# Mutating a helical minibinder against an ADF-H domain-containing protein

A methionine stood out from one helix of the target, an ADF-H domain-containing protein, offering a flexible, nonpolar side chain to a 63-residue minibinder. A glutamate lay about a turn away, and the target's N-terminal segment ran alongside.

Target sequence: MALNVKVCEIDPDLKKKLKEFRFRKSHNNAAVIMKIDRAKQLVHLDEILEDINVDQLRESLPDHQPRFVVYSYKLDHDDGRISYPLCFIFITPPDCKPELQMMYAGTKLSLVKEADLTKVFEIRLLEELTEEWLHEKLGKR

Starting binder sequence: SPERERKEREALQEYVEVQRVLLAQFLKYHNEGDHETASEVAETMLEVLRIYIARIEAIRAAQ

Folding the sequences together gives this model.
């Protein structure tokens, strides 16, 4: 009997999009939103959003479903420098079914390593996704 | 009940499969000397255990 919960494979098209996103020349606020398809046991692209701020990103995410996000955030430093850190954000609403929570938890590391990112943050409630929170996590001076 | 027992067996089998993959990842990074990543895998295995326990509790409470 086939298992319904397992560590998911990464969609090859998603792997390609993550590489393109990481090495793109554009410098803007942009996000790659990813979800697990339970039936296919596959993490795949949900949506790519361009030129969106943190509030718009939060509004684009579901309240009661987990997601993985890679977000390019325009960070204005107090000394006038501008940088575009890439953040991996794992959203894990507490009211998700344990089966789905397990699939996301078990798949996270593979996806983080595929994205080749070191700034990895987790939030449980979308309300936590604010510019203030992101600045704190990024250590803005 | 037979239905509860079936659901618990399925939950256990799925938990073990996830842990088997995570253990393989742990060993890979440990053997490569990447102890920070190996530690992150171990923390994930603990989280998966907590989720499994919650799943079992939910199955039992549904009676």
């Amino acid at each position: 009997m086939a298992l319904n919960v397992k560590v998911c494979e990464i969609d090859p098209d998603l792997k390609k999009k993550l590489k393109e996103f990481r090495f793109r020349k554009s410098h803007n606020n942009a996000a790659v939103i990813m979800k697990i398809d339970r039936a296919k046991q596959l993490v795949h692209l949900d949506e790519i959003l361009e030129d969106i701020n943190v509030d718009q990103l939060r509004e684009s995410l579901p309240d009661h479903q987990p997601r993985f996000v890679v977000y390019s955030y325009k960070l204005d430093h107090d000394d006038g420098r501008i940088s575009y850190p890439l953040c991996f954000i794992f959203i894990t609403p507490p009211d998700c079914k344990p089966e789905l929570q397990m699939m996301y938890a078990g798949t996270k590391l593979s996806l983080v390593k595929e994205a080749d990112l070191t700034k990895v943050f987790e939030i449980r409630l979308l309300e936590e996704l604010t510019e203030e929170w992101l600045h704190e996590k990024l250590g803005k001076r | 009940s037979p239905e509860r027992e079936r659901k618990e067996r399925e939950a256990l089998q799925e938990y073990v499969e996830v842990q088997r993959v995570l253990l393989a990842q742990f060993l890979k990074y440990h053997n490569e000397g990447d102890h920070e990543t190996a530690s992150e895998v171990a923390e994930t295995m603990l989280e998966v255990l907590r989720i499994y326990i919650a799943r079992i509790e939910a199955i039992r409470a549904a009676q």

All structures and outcomes here were computed predictions, and none came from a measurement at the bench.

In the starting design, that methionine, M102, touched V18 on the binder's first helix and V48 and I51 on its second. The first helix also lay along target residues L3 to V7, while the second reached from the target's P98 and E99 to its L109 and K113. Each step changed the binder and was compared with the running best, initially this design.

## Step 1: K28->G

The binder's K28, on the first helix, had no consistent contact with the target. With glycine in its place, the design was predicted to bind worse, and the start remained the running best.

G28 only grazed the target's A2, but the binder shifted position. Its V21 gained contact with target V5 and K6, while its E14 lost its hold on target L3 and N4 and came close to target E99. Bringing two negative charges together may explain the loss.

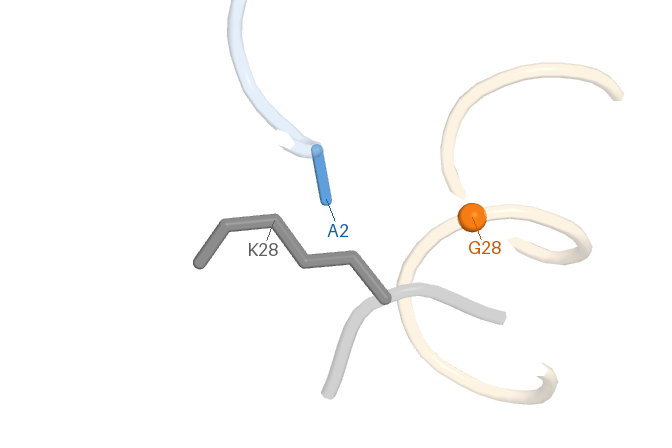
K28->G is shown with the old side chain in gray, the new residue in orange and the target's A2 in blue. Here and below, any dashes link polar atoms that lie close in one sampled model; the text follows the consensus of the predictions, so the two can differ.

## Step 2: E14->M

On the first helix, binder E14 lay against target L3, N4 and V5 and hydrogen-bonded to the backbone of the last two. Methionine gave better predicted binding, and this variant became the running best.

The binder shifted, and M14 settled against target E99, M102 and M103. A flexible, uncharged side chain probably suited the two methionines, and it could sit beside E99 without repulsion. That apparently outweighed the costs: binder E10 now approached E99, and binder Q25 lost its hydrogen bond to target S110.

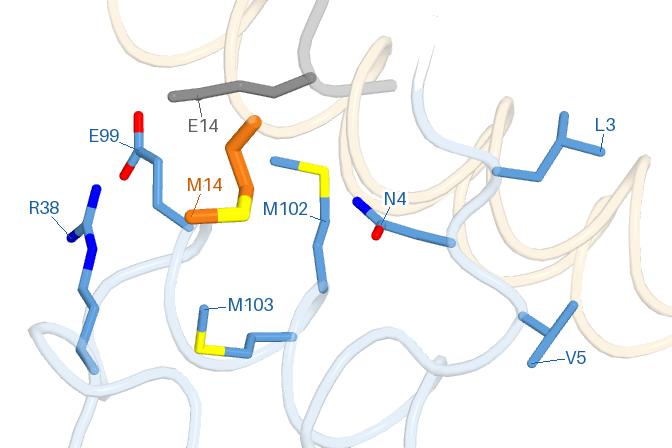
E14->M is shown with target residues L3, N4, V5, R38, E99, M102 and M103.

## Step 3: E32->G

Late in the first helix, binder E32 had no regular partner on the target. Predicted binding was about the same with glycine, so the mutation was not kept. G32 found no partner either, leaving the interface with little to gain or lose.

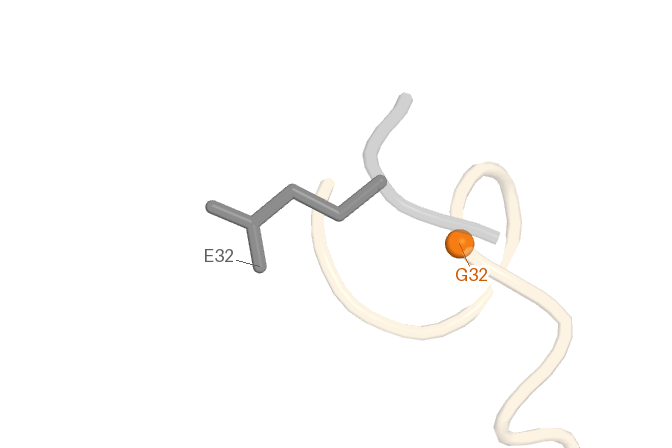
E32->G is shown with no target residue near enough to draw.

## Step 4: K28->G

Binder K28, still without a lasting target contact, was now mutated in the design carrying M14. This variant was predicted to bind better, making E14->M+K28->G the running best.

G28 again just brushed target A2, and binder V21 lost contact with target N4, which hardly explains a gain. The contrast with step 1 suggests a reason: there, glycine had brought E14 near the target's E99, whereas now position 14 had no charge to be repelled. The same mutation had opposite effects in two backgrounds.

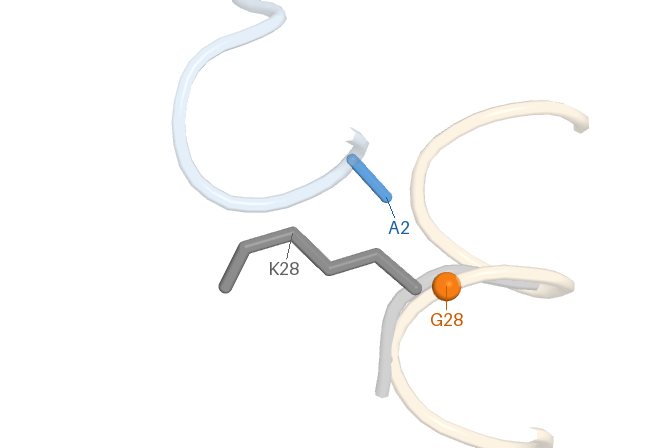
K28->G is shown beside the target's A2.

## Step 5: E17->I

From the first helix, binder E17 made a hydrogen bond to target Q41. Isoleucine left predicted binding essentially unchanged and was not carried forward. I17 could not make that bond and scarcely reached Q41, which suggests that the bond had contributed little.

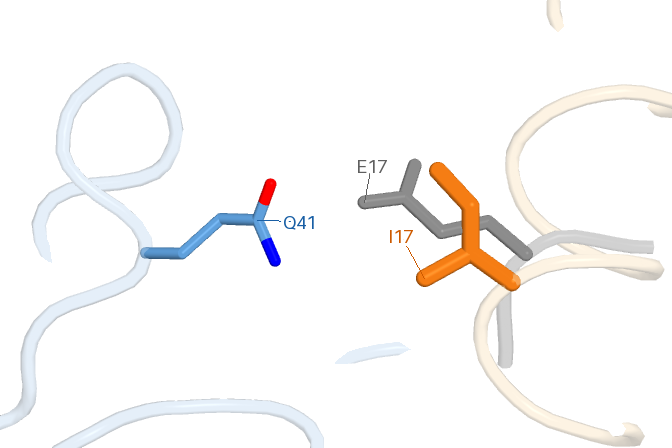
E17->I is shown with the target's Q41.

## Step 6: R55->G

Binder R55, on the second helix, rested against target P98 and formed a salt bridge with target E99. The glycine variant was predicted to bind better, and the running best became E14->M+K28->G+R55->G.

The salt bridge disappeared and G55 barely reached P98, but binder Y52 now met target M102. Removing the long arginine may have let the helix settle with more nonpolar surface around the methionine. Salt bridges near solvent often contribute little, because water already stabilizes both charges.

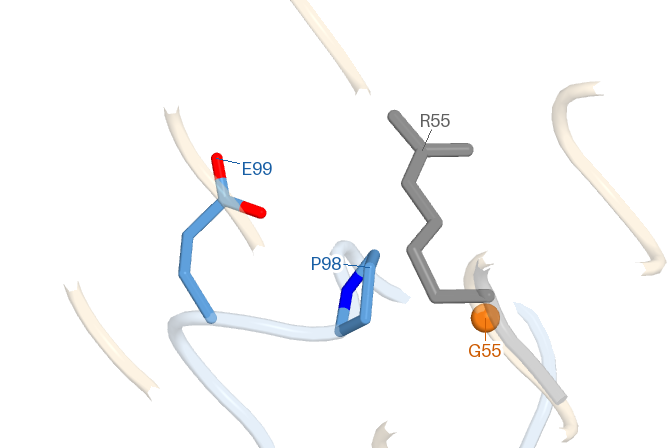
R55->G is shown with the target's P98 and E99.

## Step 7: E10->V

Binder E10, early in the first helix, held its negative charge near that of target E99. The prediction for valine was about the same, and the running best stood. V10 lay against E99 without repulsion, so the pairing of like charges had probably cost little at this position.

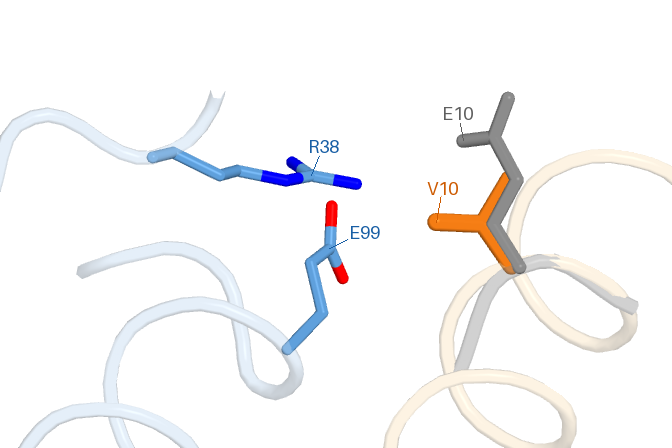
E10->V is shown with the target's R38 and E99.

## Step 8: Q25->F

In the running best, Q25 on the binder's first helix hydrogen-bonded to the backbone of target V5. With phenylalanine, the design was predicted to bind far worse, and glutamine stayed.

The ring lay against target N4, V5 and K6 but could not replace the hydrogen bond. Elsewhere, binder L22 lost contact with target G106, and binder T37 lost both its packing and its hydrogen bond with target K113. The bulky ring may have levered the binder away from the target helix, although the effects of size and lost polarity could not be separated.

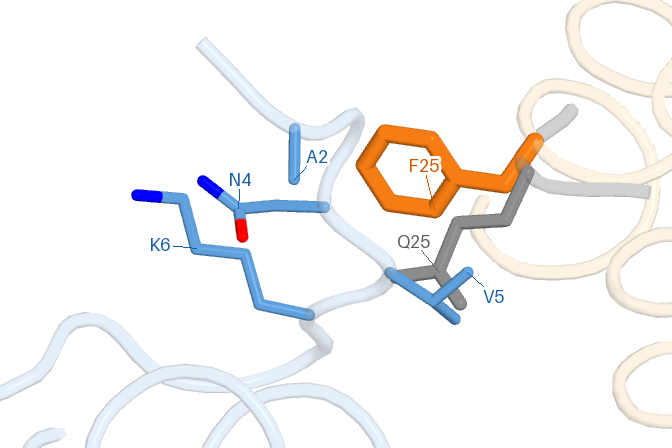
Q25->F is shown with target residues A2, N4, V5 and K6.

## Step 9: E17->R

Binder E17 had been without a steady target contact since step 6. Arginine made no appreciable difference to predicted binding and was set aside. R17 touched target Q41 and hydrogen-bonded both to it and to the backbone of target V7. The cost of ordering and dehydrating a long, charged side chain may have cancelled these gains.

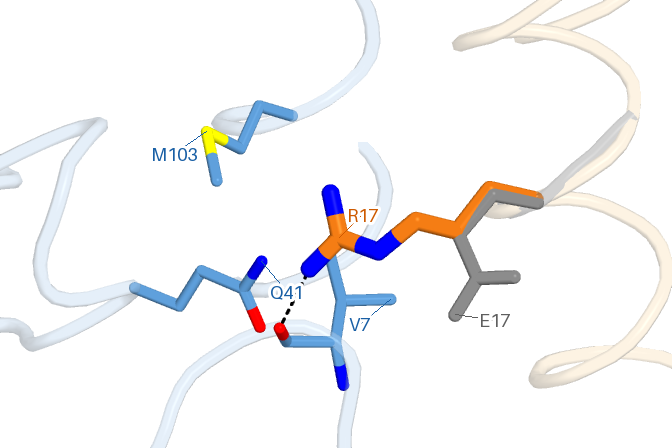
E17->R is shown with the target's V7, Q41 and M103.

## Step 10: E32->W

By this point, binder E32 rested against target L3. The tryptophan variant was predicted to bind about as well as the running best, which was retained. W32 touched the same leucine and nothing new, so its extra surface probably went unused.

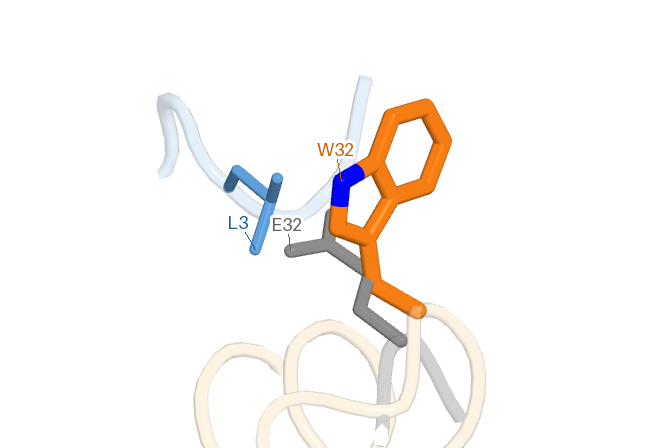
E32->W is shown beside the target's L3.

## Step 11: I51->L

On the second helix, binder I51 sat against target Q101 and M102. Modelled binding held level with leucine, and isoleucine stayed. L51 kept both contacts, suggesting that a nonpolar side chain of this size fitted with either pattern of branching.

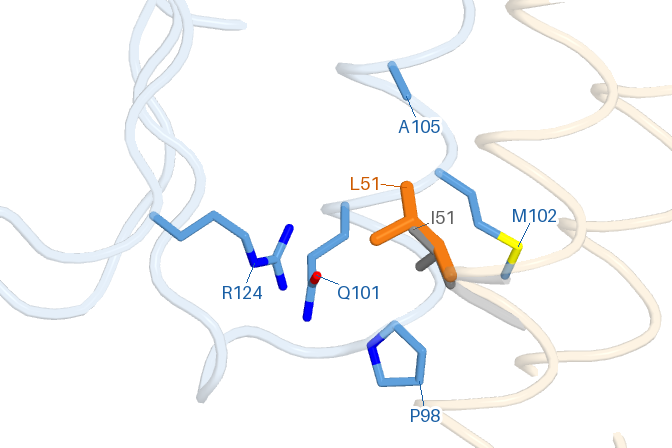
I51->L is shown with target residues P98, Q101, M102, A105 and R124.

## Step 12: E40->W

Binder E40, on the second helix, leaned on target L109. Tryptophan was predicted to bind neither better nor worse and was not adopted. W40 reached target V112 as well as L109, while binder Y29 met target K113 and binder T37 met L109. These added contacts may have been too exposed to matter.

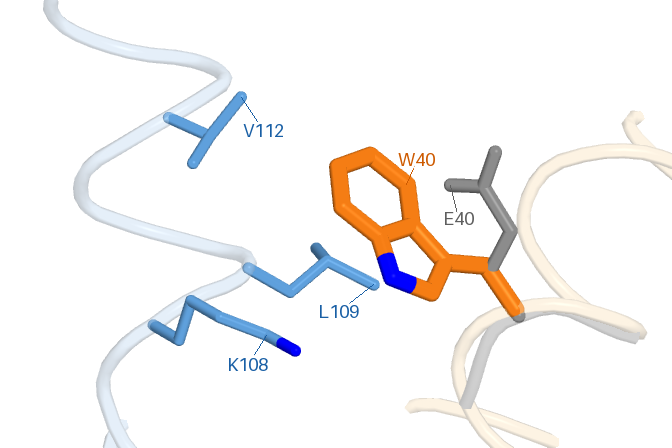
E40->W is shown with the target's K108, L109 and V112.

## Step 13: E57->R

Late in the second helix, binder E57 made no sustained contact with the target. Reversing its charge left predicted binding where it was, and the running best did not change. R57 also stayed clear of the target, the likely reason that its charge made no difference.

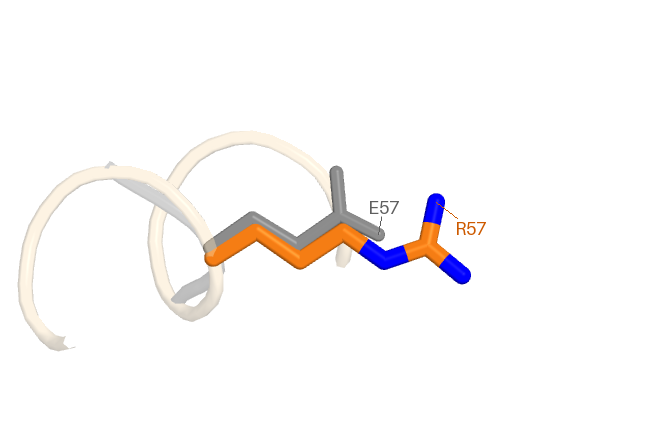
E57->R is shown with no target residue close enough to include.

## Step 14: E10->G

Binder E10, still near the like charge of target E99, was replaced by glycine. The design was predicted to bind about equally well, and the mutation was dropped. G10 hardly touched E99, while the backbone of binder A11 gained a hydrogen bond to it. Any benefit may have been offset by glycine's poor ability to support a helix.

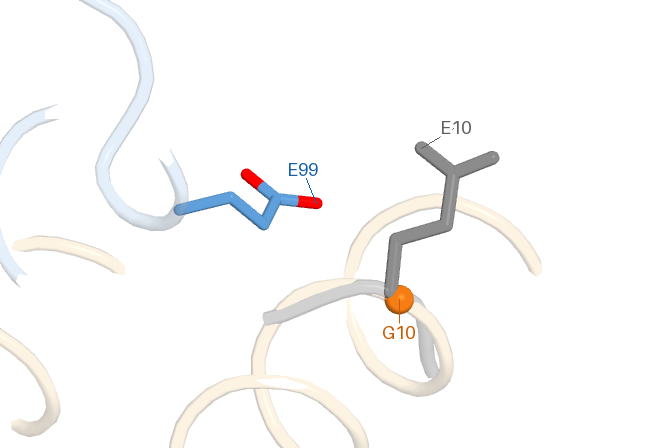
E10->G is shown beside the target's E99.

## Step 15: E40->I

Isoleucine replaced binder E40, which lay against target L109. Predicted binding was much the same, so glutamate remained. I40 kept the L109 contact, while binder T37 lost its hydrogen bond and packing with target K113. That loss was tolerated here, suggesting that it did not alone account for the large drop in step 8.

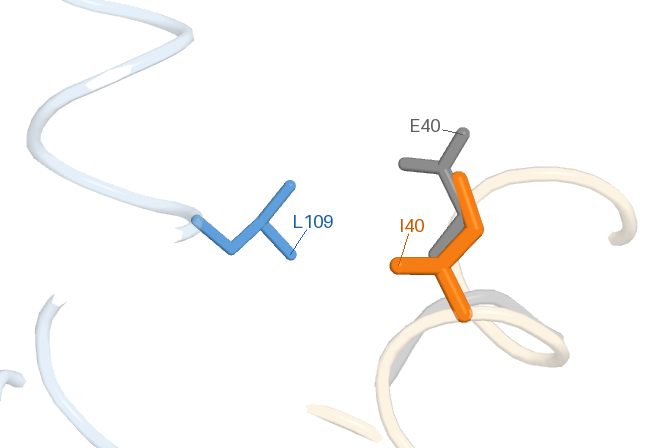
E40->I is shown with the target's L109.

## Step 16: Y15->F

From the first helix, binder Y15 pressed against target M102. Phenylalanine brought no real change in predicted binding and was not kept. F15 preserved the contact, which suggests that the ring made it and the hydroxyl was dispensable. Aromatic rings commonly pair well with methionine's polarizable sulfur.

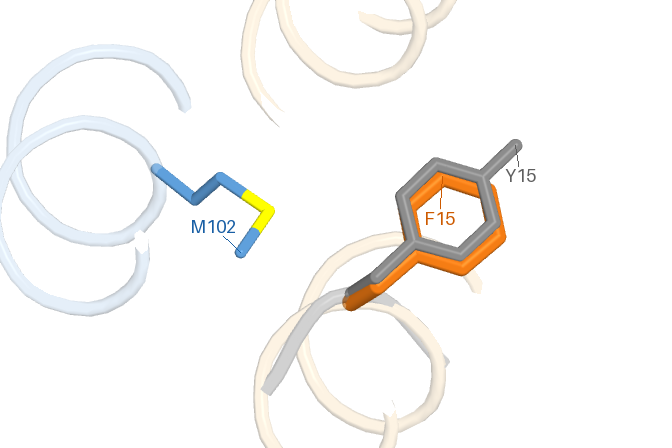
Y15->F is shown with the target's M102.

## Step 17: E10->D

Binder E10, the acidic neighbour of target E99, was shortened to aspartate. Binding was predicted to be about the same, leaving the running best in place. D10 still put a negative charge near E99. Together with valine and glycine, this pointed to a position largely indifferent to its side chain.

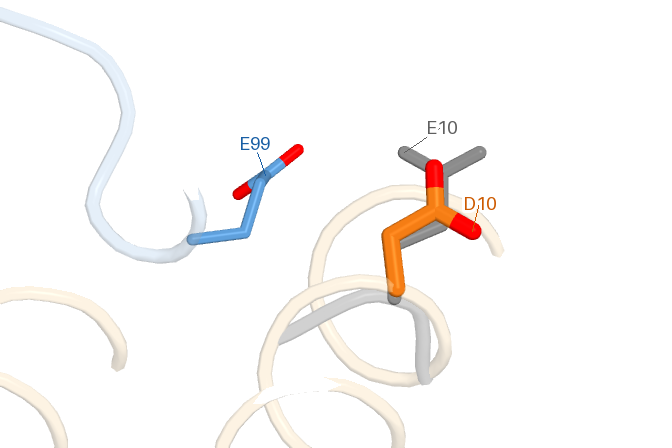
E10->D is shown beside the target's E99.

## Step 18: L22->F

Binder L22, on the first helix, fitted against target G106. Predicted binding became far worse with phenylalanine, and leucine was retained.

F22 touched target V7 as well as G106. Binder E17 regained its hydrogen bond to target Q41, and binder E40 formed a salt bridge with target K113, so the contacts alone did not explain the drop. A glycine lets a neighbouring helix approach closely, and the rigid ring may have fitted that shallow space poorly.

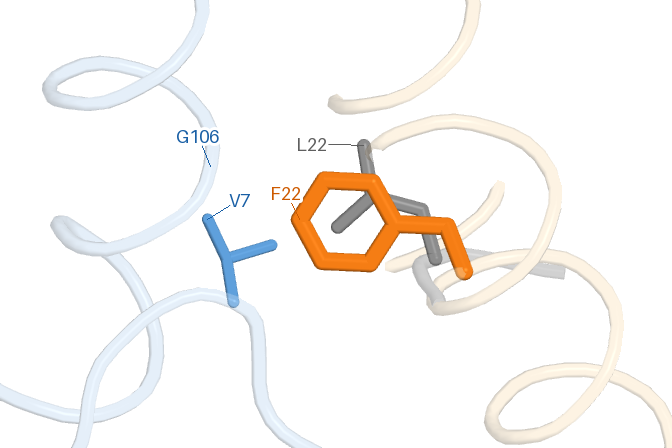
L22->F is shown with the target's V7 and G106.

## The final design: E14->M+K28->G+R55->G

The best design overall carried these three mutations. It was predicted to bind far better than the start, and its interface was modelled with confidence.

Final binder sequence: SPERERKEREALQMYVEVQRVLLAQFLGYHNEGDHETASEVAETMLEVLRIYIAGIEAIRAAQ

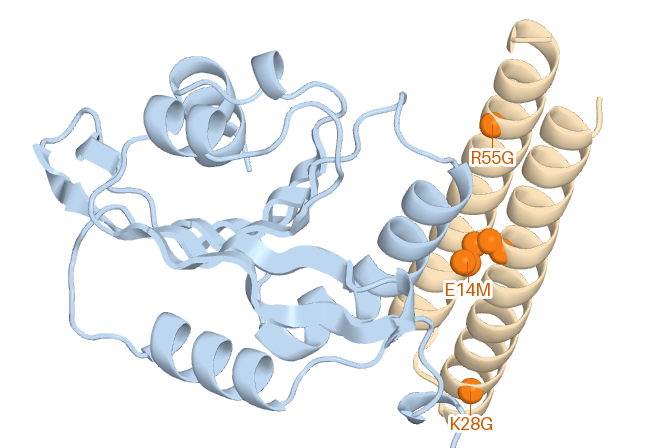
The whole final complex is shown with the target in pale blue, the binder in pale orange and E14->M+K28->G+R55->G as orange spheres.

## What this target wanted from a binder

The predictions favored a nonpolar collar around the target's M102, formed by binder M14, Y15, V48, I51 and Y52. Methionine was preferred to glutamate at position 14, while either tested ring served at 15 and either isoleucine or leucine at 51. Binder V18 and V21 covered the target's loop from V5 to V7, although neither was varied.

The predictions also favored leucine at binder position 22, against target G106, and glutamine at 25, where it could hydrogen-bond to the backbone of target V5. Glycine was preferred to arginine at 55, even at the cost of a salt bridge, and to lysine at 28 once M14 was present. Binder positions 10, 17, 32, 40 and 57 tolerated every substitution tried, and extra contacts there brought no predicted gain. The choices to avoid, on these predictions, were G28 while position 14 remained glutamate and, above all, a bulky phenylalanine at 22 or 25.